The target is a bacterial DNA-binding protein with the sequence: MSQESFKPSLRMPSAARRGLRLRERFDRGGTQVGVERAHQLADRRELSVADVKSMHSFFARHAVDKDTKTHKWNSDSDPSAGFIAWLLWGGDAGKAWADRKVKALES

The starting binder is an antibody Fv with the sequences: VH: EVQLVESGAEVKKPGSSVKVSCKASGGTFSDYERSWVRQAPGQGLEWMGRIFPAYETTRYAQKFQGRVTITADESTSTAYMELSSLRSEDTAVYYCARSEITLQGDGMDYWGQGTTVTVSS VL: QSALTQPASVSGSLGQSVTISCTGTSSDIVYFFLVSWYQQHPGKAPNLMIYDSNRASGVSNRFSGSKSGNTASLTISGLQAEDEADYYCSSLASDGSDVFGGGTKLTVL

Structure prediction before any mutation:
Amino acid sequence: MSQESFKPSLRMPSAARRGLRLRERFDRGGTQVGVERAHQLADRRELSVADVKSMHSFFARHAVDKDTKTHKWNSDSDPSAGFIAWLLWGGDAGKAWADRKVKALES
Amino acid sequence: EVQLVESGAEVKKPGSSVKVSCKASGGTFSDYERSWVRQAPGQGLEWMGRIFPAYETTRYAQKFQGRVTITADESTSTAYMELSSLRSEDTAVYYCARSEITLQGDGMDYWGQGTTVTVSS
Amino acid sequence: QSALTQPASVSGSLGQSVTISCTGTSSDIVYFFLVSWYQQHPGKAPNLMIYDSNRASGVSNRFSGSKSGNTASLTISGLQAEDEADYYCSSLASDGSDVFGGGTKLTVL
């Protein structure tokens, strides 16, 4: 196992908290696992290698959800369920972070 | 206990459609992804698509784009897969499967018993 | 064929170990960070054995998964007659779809 730190980057907490607020307001998006992830990110808790791999997989599986047919991507007034879930996992900042960490694990 | 029960076997003519159901017992239906995977006689597993009700999203394999529709009904805890314009090559066992995204990964951890669909003239 | 390549068959003797490989053949449609393995006995639905390097609930510690580069491996130690089955790897394509390997028939001698 690498000795590299897996602490969330500084932009990830605000994305996660935004997701939590939107989920509460609109009663959609994300599962209880997503809520737990969002709390980890908002608190900048150290994540494991397994967490990083799971986040990488989440973003890869759900990038296609940006092509939403109902509600909107990147909207606070009418967010899609997929967008809210995306934020719970750290949003675009989380994706960029997870991609970098996975690349570091492969080297 | 989680269980996925599929609808019964079907015999269909070329050009028709089939709709296979997958009823889940237990748990919160919308929290789990549902995939459809088929297996032609003597062949391997082929992923067809999935629905994730909590995300209000669907995804289909490119091969089936335009012929497959996957839907879900939370009130009956049932997912559906409809395949149209059937051909003899669509003769297969059709499985539904559930995935849970965990903090440490995912996989299709529960499978239905399979629905045999036979397409013949 | 599939973007995930598996040998068509492997064999091993009772009590020995075997390894089944799964190699990604296209970087556009396969992510090898989370590879899953499924066991399928004749006439039965597939059964999840491994997701990434974790064993699914109830799966014997005789089964282990590993990967290096574009190749994932399922290792089965202490082979038993019941291990005779078809084995499939699965991973995620870049377009968000799931992909299965072509399958490997394990024969226990």

Binder residues carry H: or L: for the heavy or light chain, and target residues have no prefix. Numbering is sequential along each chain. All structures and binding effects described here are predictions; none is measured.

The site is largely helical. Target Arg61 forms salt bridges with H:Glu33, H:Asp106 and L:Asp98. CDR-H2 covers His62, Ala85 and their neighbours, while CDR-H3 reaches Val33, Ser54 and Trp89. The light chain lies against Lys53, His56 and Ala60. Each mutant is made from, and compared with, the best design so far, called the working design.

H:Y55I is predicted to raise affinity. This CDR-H2 tyrosine rests against Gly30, Phe58, His62 and Ala85. Isoleucine gives up Gly30, keeps the others and makes a main-chain hydrogen bond with Gly82. H:Glu33 and H:Thr57 gain hydrogen bonds to His62, though some packing elsewhere is lost. The smaller hydrophobic side chain probably lets the loop settle into better hydrogen-bonding geometry. This mutant becomes the working design.

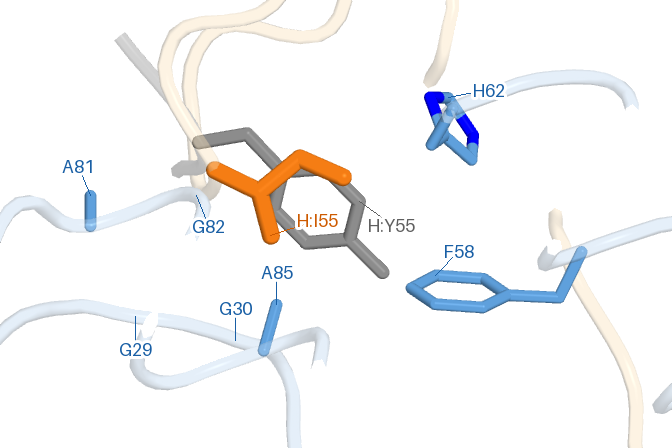
H:Y55I beside Gly30, Phe58, His62, Gly82 and Ala85, with the old side chain gray, the new one orange and target residues blue. Dashes in these pictures mark polar contacts in a single prediction; the description keeps to bonds found in a majority of the models.

Predicted affinity after H:F52Y/H:L103D is reduced. Tyrosine keeps the phenylalanine's contacts with Thr31 and His62. In CDR-H3, however, H:Leu103 lies along Val33, Glu36 and Arg37 and hydrogen-bonds through its backbone to Arg37 and Ser54, whereas aspartate only grazes Ser54. Neighbouring loop residues lose contacts too. A short, charged group replacing a hydrophobic one seems the likelier cause, but neither substitution is tested alone.

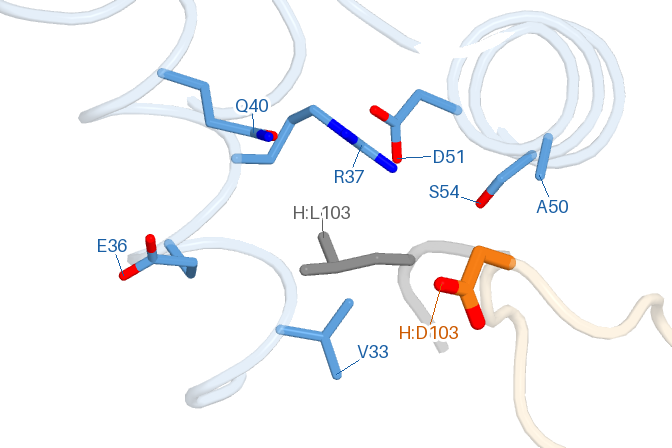
H:L103D with Val33, Glu36, Arg37 and Ser54.

Introduced into the binder, H:E33Y/H:R59Q compromises computed affinity. Tyrosine in CDR-H1 touches Arg61 and preserves the hydrogen bond to His62, but cannot replace the glutamate's salt bridge to Arg61. In CDR-H2, glutamine exchanges the arginine's hydrogen bond to the Ala63 backbone for contact with Val64. The new packing apparently does not repay the lost polar interactions.

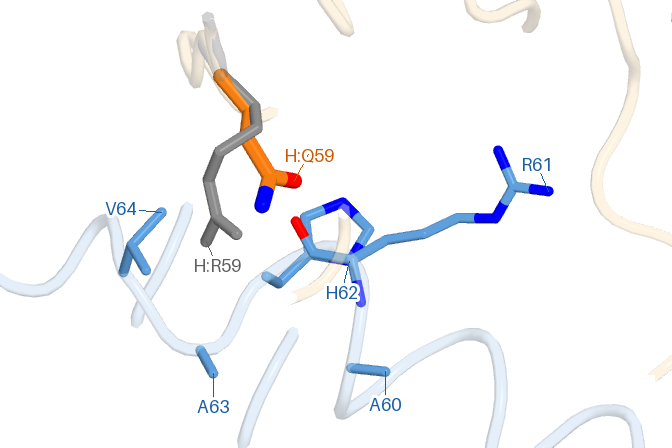
H:R59Q near Arg61, Ala63 and Val64.

H:F52H/H:G105D leaves modelled affinity about the same. Histidine retains contact with His62 but lets go of Thr31. H:Gly105 only skims Ser54, and aspartate there finds no lasting partner. H:Leu103 separates from Arg37 while the light chain gains contact with His56 and Ser57, so gains and losses may cancel. The substitutions are not kept.

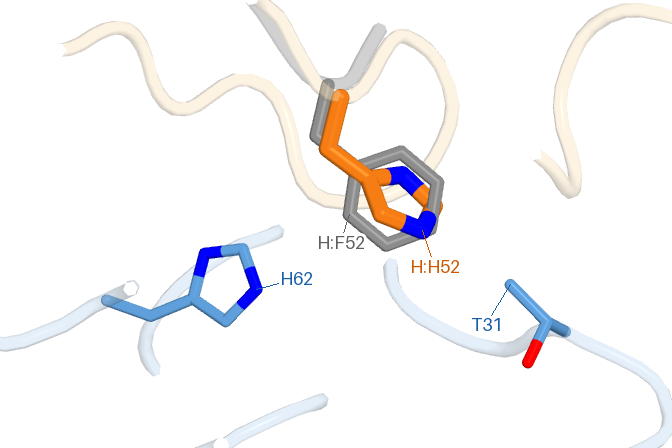
H:F52H beside Thr31 and His62.

Affinity after H:E33D/H:L103Y is expected to fall. Aspartate maintains the salt bridge to Arg61 but, being one methylene shorter than glutamate, seems unable to hydrogen-bond to His62 as well. Tyrosine loses the leucine's packing and backbone hydrogen bonds and sits loosely near Ala50, Lys53 and Ser54. Either loss could account for the result.

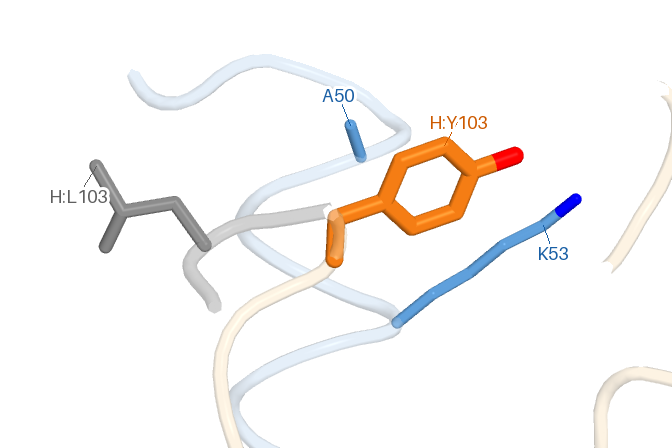
H:L103Y near Ala50 and Lys53, with the old binder superimposed on the new pose.

With H:T57K/H:Q104N, the binder has a lower predicted affinity. Lysine trades the threonine's hydrogen bond to His62 for one to the Asp65 backbone, and nearby H:Ile55 loses its Phe58 contact and its hydrogen bond with Gly82. Asparagine in CDR-H3, like the glutamine before it, hardly engages the target. The contacts suggest a disturbed CDR-H2, although the pair does not isolate it.

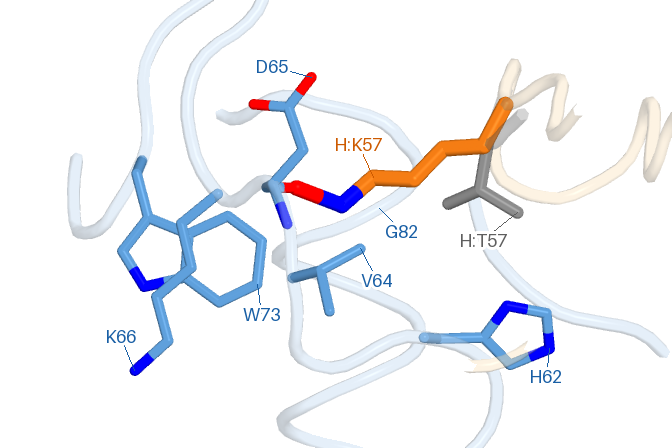
H:T57K with His62, Val64, Asp65 and Gly82.

H:L103W/L:L92D lowers computed affinity sharply. Tryptophan still meets Glu36 and Arg37 but lacks the leucine's Val33 contact and backbone hydrogen bonds. In CDR-L3, aspartate replaces a leucine lying against Ser57 and Arg61, and forms a salt bridge with the arginine. The contacts alone do not explain so large a drop. Possibly, burying another carboxylate among the acids already around Arg61 costs more in desolvation and repulsion than the ion pair returns.

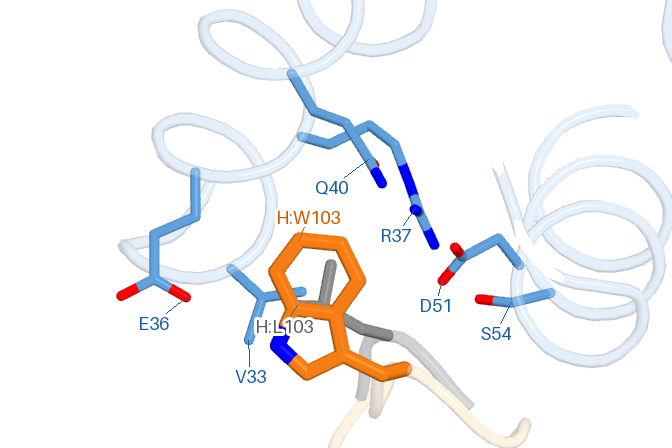
H:L103W with Val33, Glu36, Arg37 and Ser54.

Predicted affinity after H:I101E/H:Q104P/H:D106A is improved. All three lie in CDR-H3. The isoleucine offers only nonpolar contact with Phe58 and Trp89; glutamate lies against Val33 and Trp89, hydrogen-bonds to Thr31 and uses its backbone to bond with Ser54. Proline meets Lys53 in place of a loosely held glutamine, and alanine rests against Arg61, which the aspartate by now scarcely reaches.

H:Thr102 loses its own bond to Ser54, and H:Leu103 leaves Val33 and Glu36. The loop thus appears to reseat as a unit, perhaps stiffened by proline, and no single substitution can take the credit. This mutant becomes the working design.

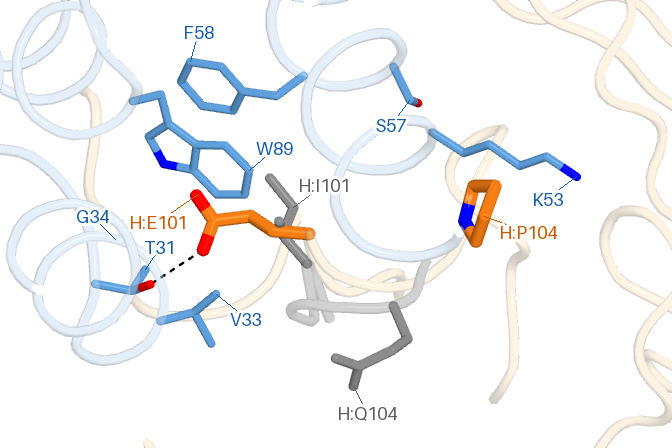
H:I101E/H:Q104P among Thr31, Val33, Lys53, Phe58 and Trp89.

Introduced into this design, H:E101I/H:G105W/L:D52Q weakens modelled binding. The restored isoleucine touches Phe58 but lacks the glutamate's hydrogen bonds, and glutamine in CDR-L2 forfeits the salt bridge to Lys53. Tryptophan leans on Arg61, where glycine makes little contact, and the light chain gains some packing. Again, added surface seems a poor exchange for well-placed polar groups.

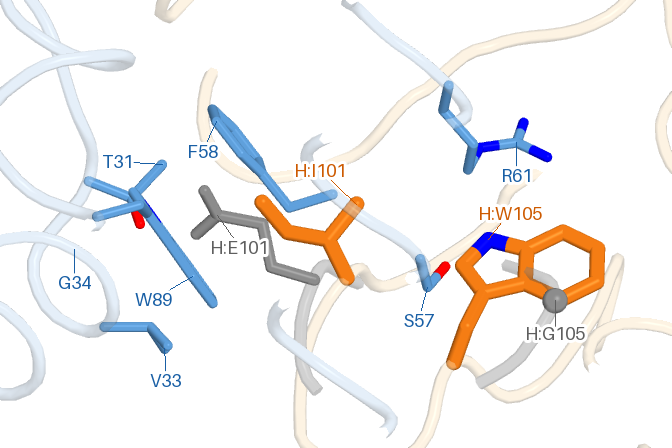
H:E101I/H:G105W with Thr31, Phe58, Arg61 and Trp89.

H:T58E/H:T102G raises predicted affinity. Glycine gives up the threonine's contact with Val33 and makes a backbone hydrogen bond to Ser54, plausibly because it allows conformations that a β-branched residue resists. Neither threonine nor glutamate at H:58, in CDR-H2, has a stable partner in this model, although a longer-range charge effect is possible. Elsewhere, H:Asp31 and H:Arg59 gain hydrogen bonds to the backbones of Gln32 and Val64, while H:Ile55 loses its Gly82 bond and Ala85 contact. Both substitutions are carried forward.

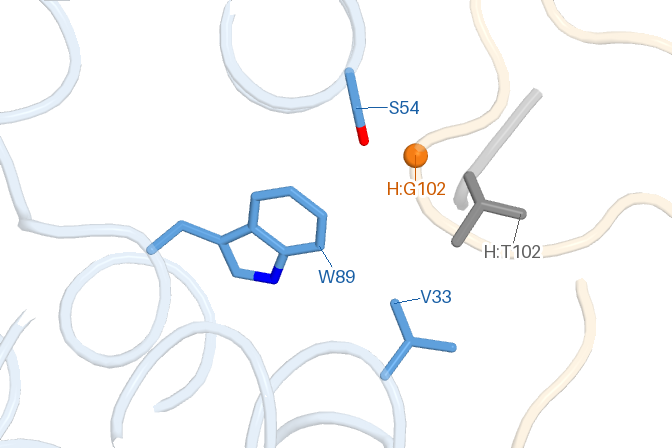
H:T102G near Val33, Ser54 and Trp89.

Computed affinity after L:F32Y/L:G96S is essentially unchanged. The CDR-L1 phenylalanine nestles against His56, Val102 and Glu106, whereas tyrosine merely brushes His56. In CDR-L3, serine adds what glycine lacks: a hydrogen bond to the Ala60 backbone and firm contact with Arg61 and Val64. One loop's gain may offset the other's loss, and the working design stands.

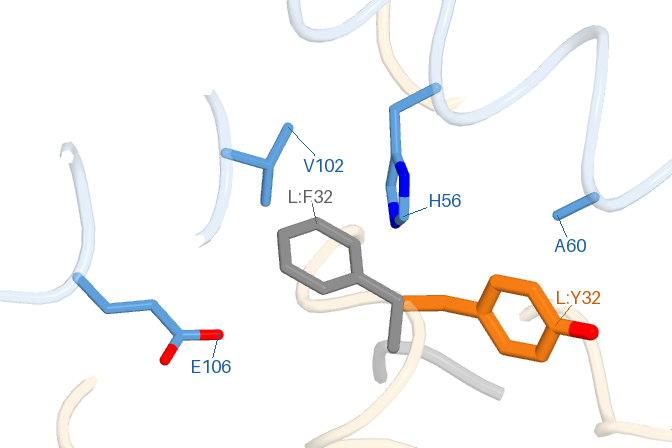
L:F32Y with His56, Ala60, Val102 and Glu106.

With H:T57S, predicted affinity is about conserved. Threonine now rests against Asp65, and serine hydrogen-bonds to it instead. H:Ile55 recovers its Gly82 bond and Ala85 contact, but H:Asp31 loses its bond to Gln32 and some other packing lapses. Either small hydroxyl residue appears acceptable, and threonine stays.

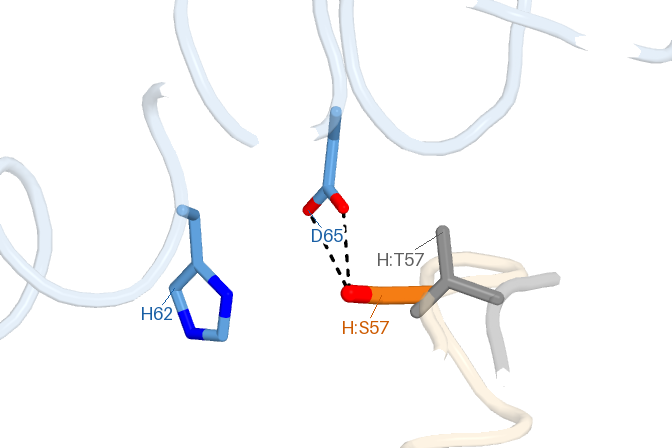
H:T57S beside His62 and Asp65.

H:I55L/L:G96A is expected to strengthen binding. Leucine keeps the isoleucine's contacts with His62 and Gly82 and also reaches Ala85. Alanine sets a methyl group against Val64, which glycine hardly meets. Hydrogen bonds from H:Ala54 to Gly30 and from H:Arg59 to Val64 are lost, so better nonpolar fit at one or both sites presumably outweighs them. This mutant becomes the working design.

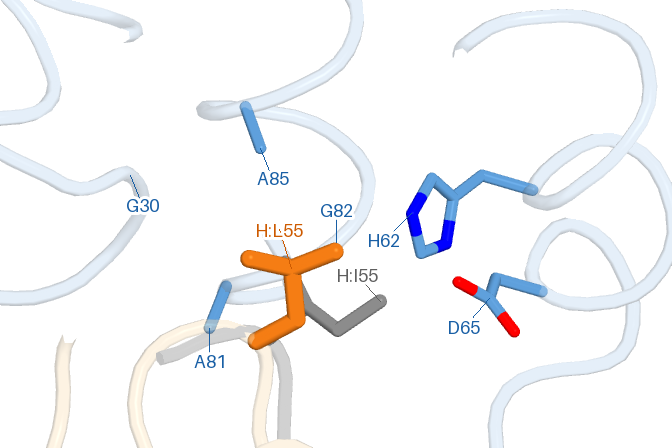
H:I55L among Gly30, His62, Gly82 and Ala85.

Modelled affinity after H:E100Q/L:F32Y is much the same. In CDR-H3, glutamine loosens the glutamate's contact with Val33. Tyrosine holds His56 and Val102 but releases Lys53 and Glu106. The lost contacts and the charge at H:100 seem to matter little, and neither substitution is adopted.

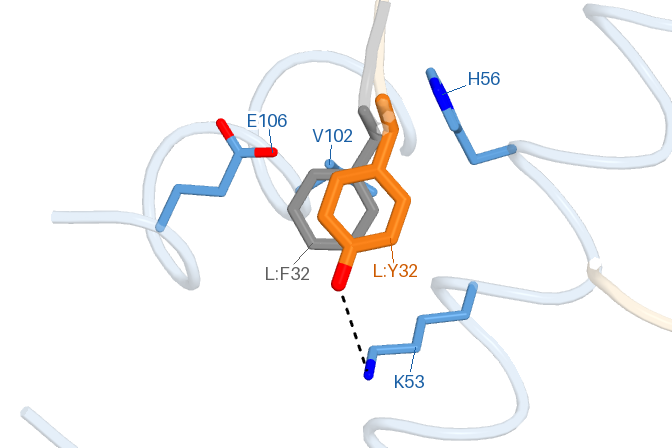
L:F32Y with Lys53, His56, Val102 and Glu106.

Introduced together, H:R50W/H:E58Y/H:E100W reduce predicted affinity. Tryptophan at H:50, in CDR-H2, removes a positive charge close to Arg61 while keeping the contact, which looks favorable. However, H:Glu58 forms a salt bridge with Lys69 in the working design, and tyrosine there finds no partner. Tryptophan at H:100 meets Val33 as glutamate does, while H:Pro104 shifts from Lys53 and Ser54 to Ser57 and Arg61. The lost ion pair and the displacement of CDR-H3 are both plausible causes.

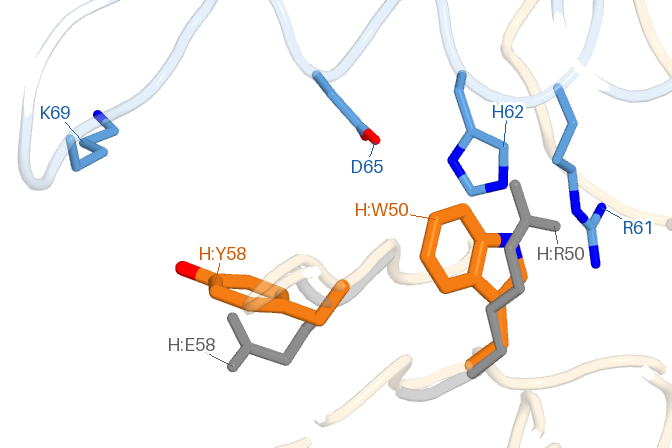
H:R50W/H:E58Y with Arg61, His62, Asp65 and Lys69.

L:L34W keeps computed affinity roughly level. This CDR-L1 leucine sits just at the edge of contact with Lys53, His56 and Ser57, and tryptophan closes the gap to the latter two. Meanwhile L:Phe32 loses His56, and H:Pro104 loses Lys53 and Ser54. The large ring seems to redistribute packing without improving it, and leucine is retained.

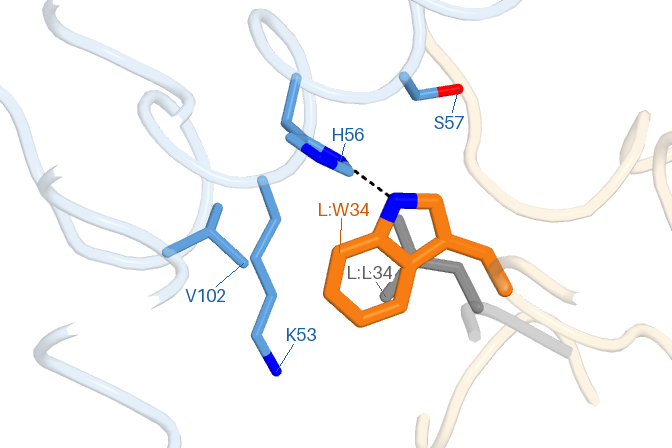
L:L34W near Lys53, His56, Ser57 and Val102.

Predicted affinity after H:E101R/L:D98E is reduced. H:Glu101 now lies against Thr31, Phe58 and Trp89, with hydrogen bonds to Thr31 and the Gly34 backbone. Arginine loses all of this and only grazes Val33, and H:Gly102 loses its bond to Ser54. In CDR-L3, glutamate preserves the aspartate's salt bridge with Arg61. The likelier cause is therefore at H:101, where a long, positive donor replaces a hydrogen-bond acceptor. The mutant is set aside.

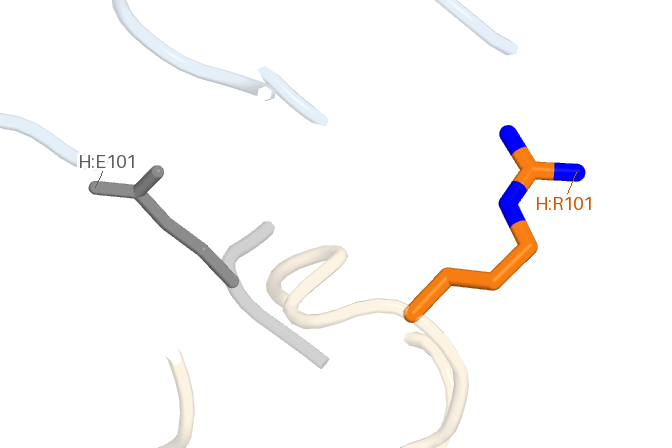
H:E101R, with the old binder superimposed on the new pose and no target residue near enough to be drawn.

The best design overall carries H:Y55L/H:T58E/H:I101E/H:T102G/H:Q104P/H:D106A/L:G96A. It is predicted to bind far better than the starting Fv, and its interface is modelled with confidence. Its sequences are: VH: EVQLVESGAEVKKPGSSVKVSCKASGGTFSDYERSWVRQAPGQGLEWMGRIFPALETERYAQKFQGRVTITADESTSTAYMELSSLRSEDTAVYYCARSEEGLPGAGMDYWGQGTTVTVSS VL: QSALTQPASVSGSLGQSVTISCTGTSSDIVYFFLVSWYQQHPGKAPNLMIYDSNRASGVSNRFSGSKSGNTASLTISGLQAEDEADYYCSSLASDASDVFGGGTKLTVL

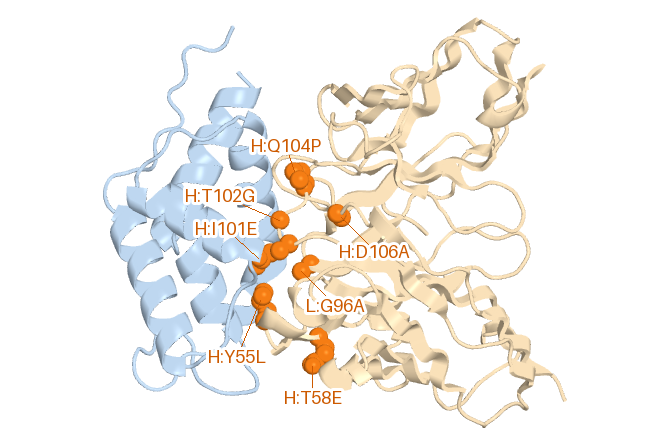
The final complex, with the target pale blue, the binder pale orange and side chains that differ from the start as orange spheres.

Against this target, the predictions favor precisely placed acidic groups combined with compact nonpolar side chains, although most positions are judged from combined substitutions. H:Glu33 and L:Asp98 pair with Arg61, L:Asp52 with Lys53, and H:Glu58 with Lys69. In CDR-H3, the favored arrangement has glutamate at H:101, hydrogen-bonded to Thr31 and Gly34 and lying against Phe58 and Trp89. Glycine at H:102 offers its backbone to Ser54, accompanied by proline at H:104 and alanine at H:106. An aliphatic residue at H:55 suits the patch formed by His62, Gly82 and Ala85 better than tyrosine does. A small hydroxyl residue serves at H:57, and alanine at L:96 fits against Val64.

The predictions argue against removing those acids, reversing the charge at H:101, or adding a carboxylate beside Arg61 at L:92. Leucine is the cautious choice at H:103: mutants carrying aspartate, tyrosine or tryptophan there all fare worse, even though the leucine is not among the final contacts. Extra aromatic bulk is not favored either, since no mutant that introduces tyrosine or tryptophan improves predicted affinity.